Side-chain substitutions in a minibinder against 3-methyl-2-oxobutanoate hydroxymethyltransferase

Target, from bacterial 3-methyl-2-oxobutanoate hydroxymethyltransferase: MVRFGFIWQNSTMMQERTTPDSIRERKGKKPPLTLLPAYDATFARLLDQAGIDIILVGDTLGQFVQGHDNPLPVTVDDVVYHLRAVNRVTRSALVAGDMPFLSFQTSQEAALRNAGRLIKEGGARAVKIEGGAAFAETVAAMTRAGIPASGISECNPSPHC

Starting minibinder, 63 residues: MLIVEVEADTADPQELALIAIKEYKRALENSDMTEPGDAEVRARGKGGLELTARFPGAEVIRL

The binder's first helix lies against a target helix bearing Phe43, Leu46, Leu47 and Ala50, and its fourth strand pairs with the target strand containing Leu33 and Leu35. Nothing here is assayed: structures and effects on binding alike are a model's predictions. Each trial modifies the reference, meaning the best design so far, and is compared with it.

Problem 1. What does p.Lys22Leu do in the binder's helix?

Solution. Computed binding is about the same, so the reference stays. Both side chains rest against target Ala50, suggesting that lysine's hydrocarbon stem already supplies what leucine offers.

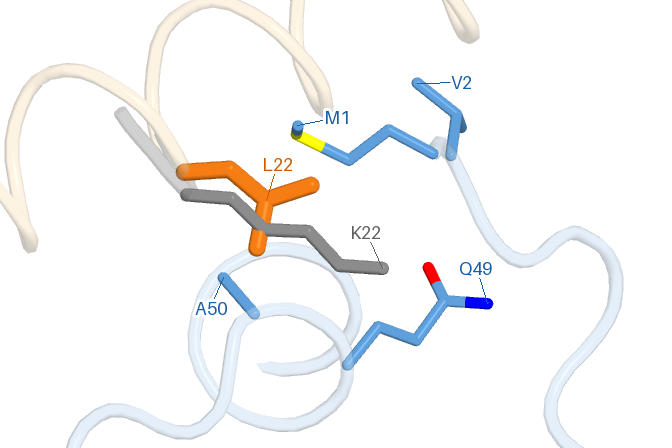
The p.Lys22Leu site, with the old side chain gray, the new one orange, and target Met1, Val2, Gln49 and Ala50 blue. The close-ups each come from a single predicted structure, whose polar contacts are dashed; the description keeps to bonds found in a majority of the models.

Problem 2. How does p.Val60Met fare in the fourth strand?

Solution. It is predicted to be damaging. Valine touches target Pro32, whereas methionine reaches target Leu35 and Pro37. The binder shifts and its helix loses contacts with target Thr34, Leu36 and Leu46, which may outweigh a new salt bridge to target Lys30.

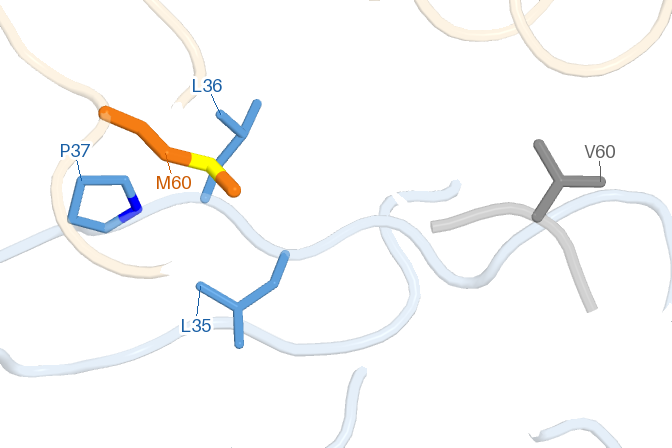
The p.Val60Met site by target Leu35, Leu36 and Pro37, with the old binder overlaid on the new pose.

Problem 3. What follows from p.Lys25Ala in the helix?

Solution. Computed binding goes down. Lysine lies along target Thr34, Gly51 and Ile52, while alanine only grazes Thr34 and Ile52. A methyl group seems too short to span this gap.

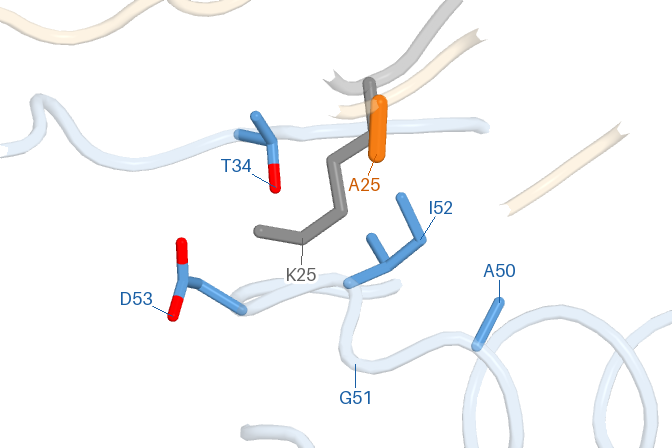
The p.Lys25Ala site with target Thr34, Gly51, Ile52 and Asp53.

Problem 4. What happens with p.Phe55Leu and p.Val60Leu together, in the third and fourth strands?

Solution. The pair is predicted to be tolerated, with no gain, and is not kept. Position 55 retains target Leu36 but loses Pro37, Phe43 and Leu47, while position 60 trades target Pro32 for Leu35. The binder shifts, and new helix contacts may compensate. Neither substitution can be judged alone.

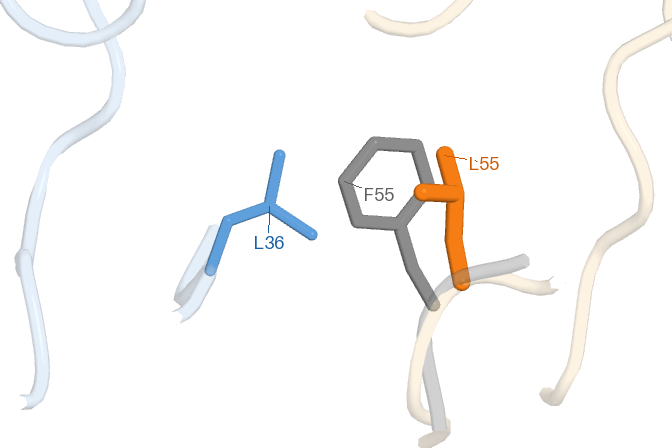
The p.Phe55Leu site by target Leu36, with the old binder overlaid on the new pose.

Problem 5. What is the effect of p.Ala58Leu, in the loop before the fourth strand?

Solution. Computed binding goes down. Alanine lightly touches target Leu35 and Leu36. The leucine variant cannot be placed reliably on the target, so crowding is only a possible explanation.

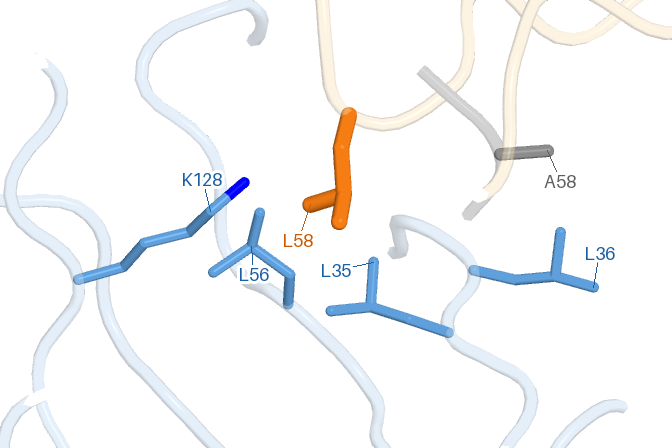
The p.Ala58Leu variant overlaid on the earlier pose, near target Leu35, Leu36, Leu56 and Lys128.

Problem 6. How does the charge reversal p.Glu59Arg fare in the fourth strand?

Solution. It is predicted to be tolerated, leaving the reference unchanged. The salt bridge to target Lys128 disappears, but the packing and backbone hydrogen bonding with target Leu35 remain. Strand pairing appears to matter more than charge here.

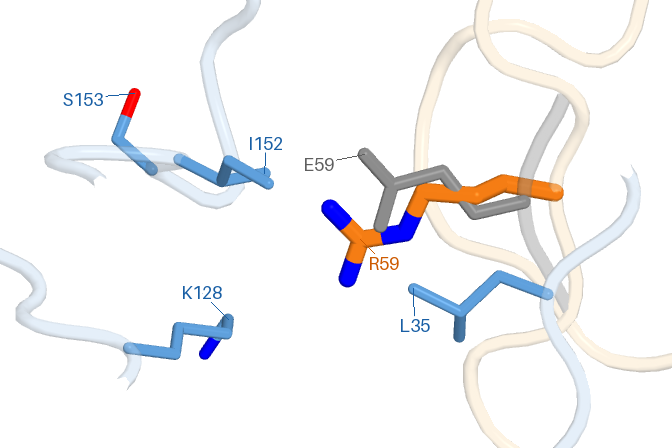
The p.Glu59Arg site with target Leu35, Lys128, Ile152 and Ser153.

Problem 7. What does p.Glu29Gln do in the helix?

Solution. Computed binding goes up, and this variant becomes the reference. Glutamate sits near target Asp53, which is also negative. Neutral glutamine keeps the contacts with target Pro31, Pro32 and Thr34 and hydrogen-bonds to the Pro32 backbone, while binder Lys25 gains a hydrogen bond to target Gly51. Less repulsion and added bonding plausibly both contribute.

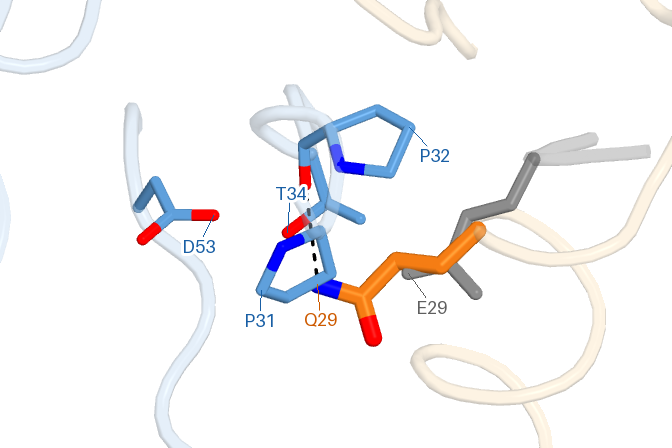
The p.Glu29Gln site with target Pro31, Pro32, Thr34 and Asp53.

Problem 8. What comes of p.Ala17Met in the helix?

Solution. It is predicted to be damaging. Methionine keeps alanine's contact with target Leu46 and adds Phe43, but the binder adopts a different pose. The local contacts do not explain the decline.

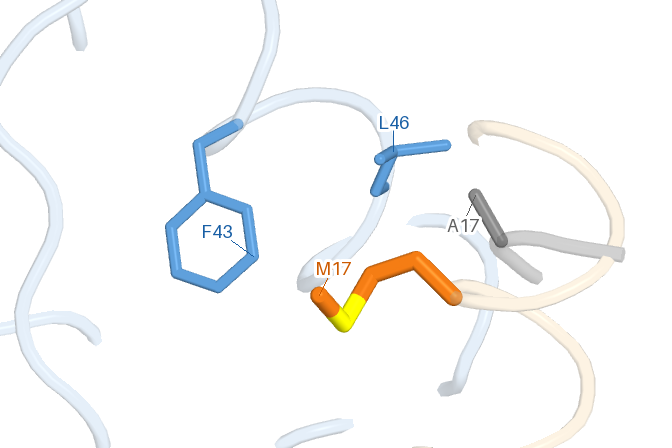
The p.Ala17Met site with target Phe43 and Leu46.

Problem 9. How does p.Ala53His fare in the third strand?

Solution. The substitution is predicted to be advantageous and joins Gln29 in the reference. Alanine hardly reaches target Phe43, whereas histidine packs against it, probably because a flat ring offers more surface to an aromatic neighbour.

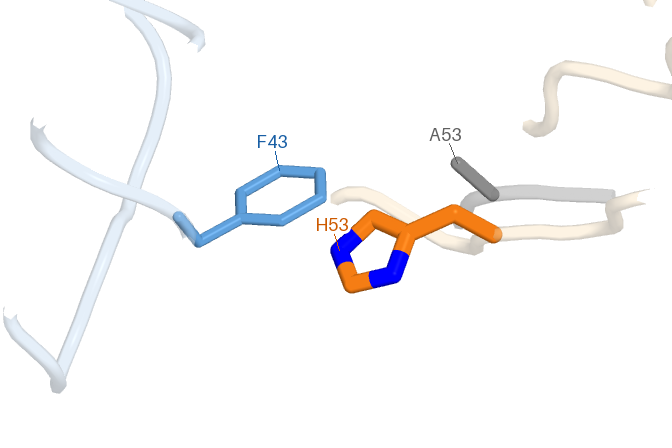
The p.Ala53His site with target Phe43.

Problem 10. What does p.Ala17Met do with binder His53 present?

Solution. Computed binding goes up greatly, and Met17 is carried forward. As in trial 8, methionine touches target Phe43 as well as Leu46. The two backgrounds differ only at position 53, so histidine may support an arrangement around Phe43 in which the long, nonpolar methionine fits well. A substitution's value can depend on its neighbours.

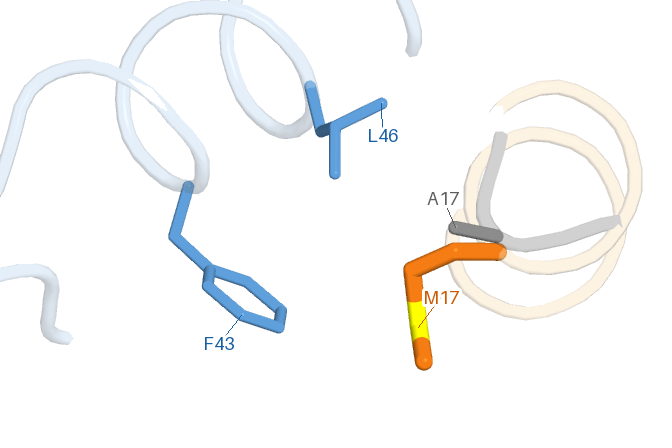
The p.Ala17Met site by target Phe43 and Leu46, with the old binder overlaid on the new pose.

Problem 11. What follows from p.Leu18Ser at the next helix position?

Solution. It is predicted to be severely damaging. Leucine covers target Gln49 and Ala50, whereas small, polar serine only brushes target Leu46. Binder Ile21 also loses target Ile52, suggesting looser packing along the helix.

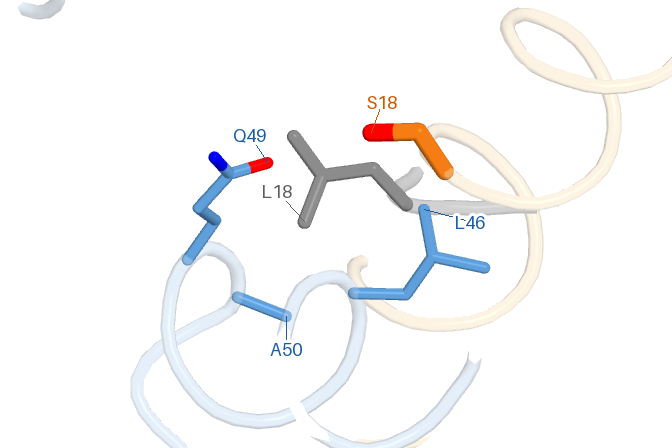
The p.Leu18Ser site with target Leu46, Gln49 and Ala50.

Problem 12. What is the effect of the loop substitution p.Ala58Arg?

Solution. Computed binding goes down sharply. Where alanine skims target Leu35 and Leu36, arginine finds no lasting partner. The binder shifts, its Glu59 unpairs from target Leu35, and its Phe55 loses target Leu47. Together with trial 5, this suggests that position 58 has little room.

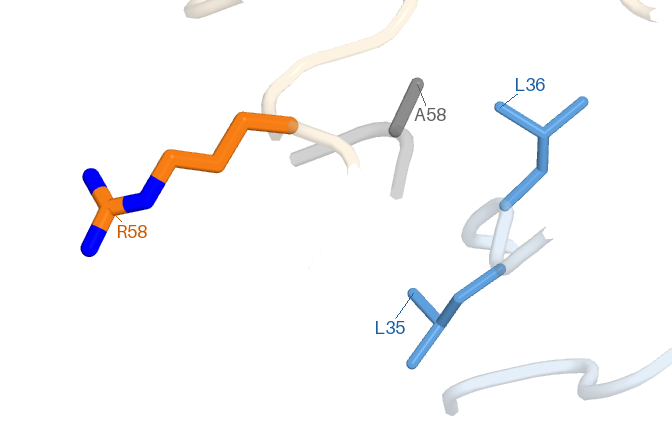
The p.Ala58Arg site with target Leu35 and Leu36.

Problem 13. How does p.Gln14Glu fare, early in the helix?

Solution. Computed binding holds about level, and the reference stands. Either residue has only glancing contact with target Leu46, so the position is probably too peripheral for this charge to matter.

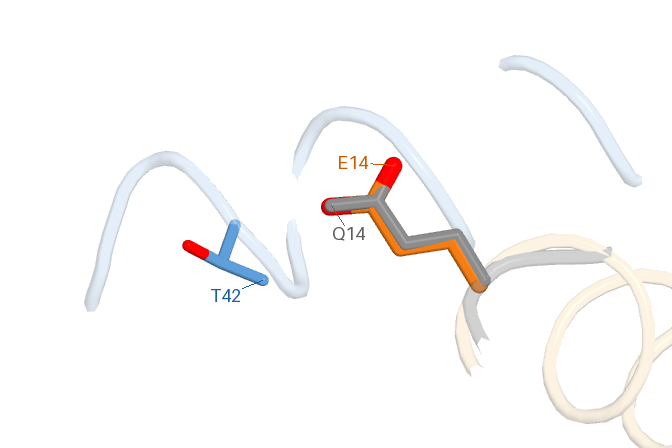
The p.Gln14Glu site by target Thr42, with the old binder overlaid on the new pose.

Problem 14. What happens when p.Gln29Glu in the helix accompanies p.Leu63Gln at the binder's C terminus?

Solution. The pair is predicted to be advantageous, and both enter the reference. Gln63 keeps leucine's contact with target Leu33, adds target Lys30 and hydrogen-bonds to the backbone of target Pro31. Glu29 touches target Pro32 but lacks glutamine's hydrogen bond. As the binder shifts, salt bridges join its Lys25 to target Asp53 and its Asp32 to target Lys29. This polar network may explain the gain, but neither substitution can be credited separately.

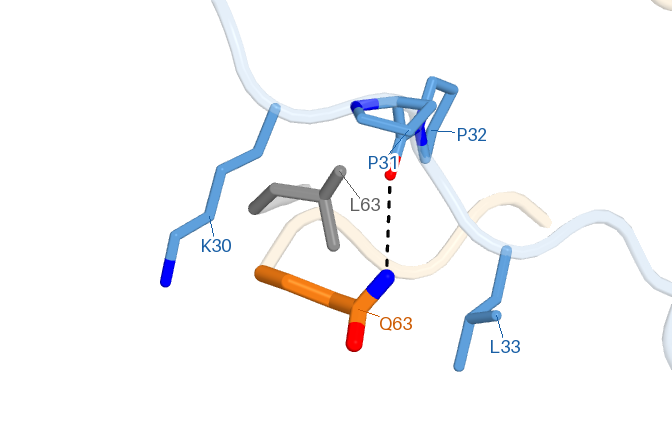
The p.Leu63Gln site with target Lys30, Pro31, Pro32 and Leu33.

Problem 15. What does p.Pro56Asp do in the loop after the third strand?

Solution. Computed binding goes down. Proline nestles against target Pro37, Thr60 and Phe64, while aspartate keeps only Phe64. The binder moves and loses the salt bridges of trial 14. A carboxylate probably suits this largely nonpolar patch poorly.

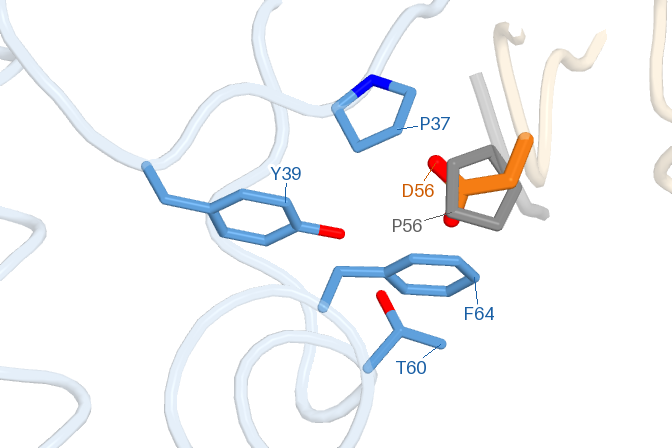
The p.Pro56Asp site with target Pro37, Tyr39, Thr60 and Phe64.

Problem 16. What comes of p.Met33Asp in the loop after the helix?

Solution. It is predicted to be damaging. Methionine lies against target Trp8, whereas aspartate makes no stable contact, and the same salt bridges vanish. Contacts gained elsewhere apparently do not make up for these losses.

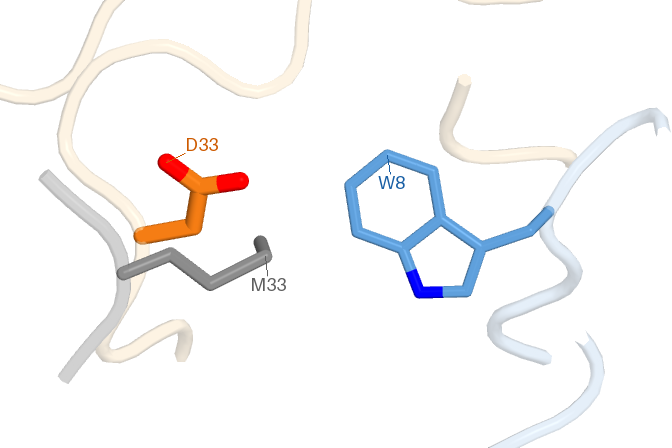
The p.Met33Asp site with target Trp8.

Problem 17. How does p.Ile61Gly fare in the fourth strand?

Solution. Computed binding goes down steeply. Backbone hydrogen bonding to target Leu33 survives, but side-chain packing against it is gone, and the shifted binder again loses those salt bridges. Glycine's flexibility may also weaken a strand that branched isoleucine supports.

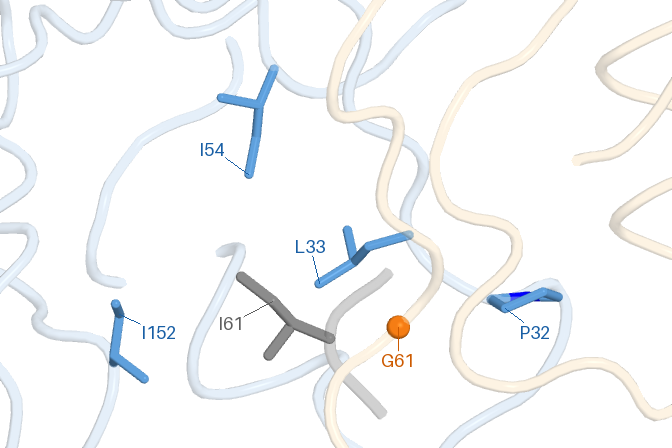
The p.Ile61Gly site with target Pro32, Leu33, Ile54 and Ile152.

Problem 18. What is the effect of the loop substitution p.Glu35Tyr?

Solution. It is predicted to be damaging. Neither residue contacts the target consistently, so there is no direct explanation, although the binder shifts and its Asp32 loses the salt bridge to target Lys29.

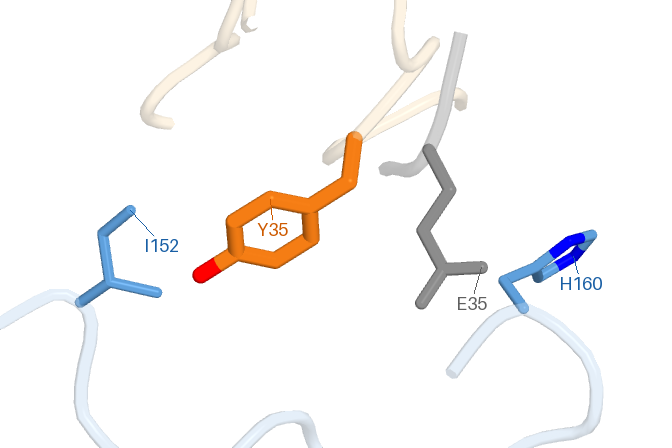
The p.Glu35Tyr site with target Ile152 and His160.

The best design overall comes from trial 14, with computed binding far above that of the start. It carries p.Ala17Met, p.Ala53His and p.Leu63Gln, with position 29 back at glutamate.

Final sequence: MLIVEVEADTADPQELMLIAIKEYKRALENSDMTEPGDAEVRARGKGGLELTHRFPGAEVIRQ

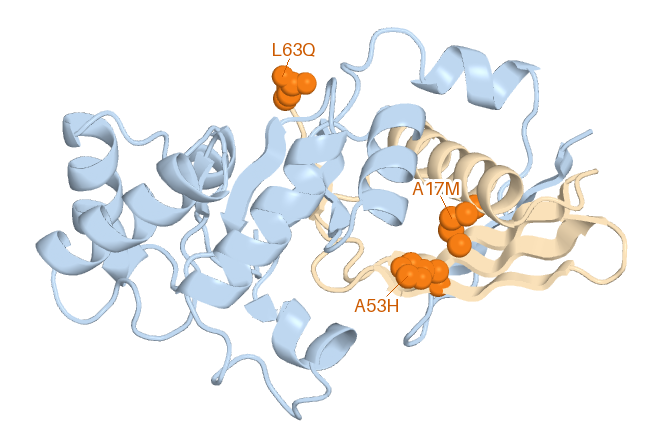
The final complex, with the target pale blue, the binder pale orange, and side chains that differ from the start as orange spheres.

Against this target, the predictions favor nonpolar cover for the target helix from Phe43 to Ala50. Binder Leu18 and Ile21 supply it, along with Met17 when His53 also meets target Phe43. Binder Phe55 adjoins them, though leucine is tolerated there alongside Leu60. Proline at binder position 56 and methionine at 33 suit the patches around target Phe64 and Trp8, respectively.

The predictions also favor backbone pairing with target Leu33 and Leu35, supported by a branched hydrophobic residue at binder position 61 and a small one at 58. The final model pairs the binder's first strand with the target's N-terminal segment too, though no trial alters that strand. At the polar rim, the favored combination is a long, positive binder Lys25, an acidic Asp32 and a hydrogen-bonding Gln63 alongside Glu29. Binder positions 14, 22 and 59 accept the substitutions tried. The predictions argue against shortening binder residues 18, 25 or 61, and against bulk at 58, aspartate at 33 or 56, methionine at 60 and tyrosine at 35.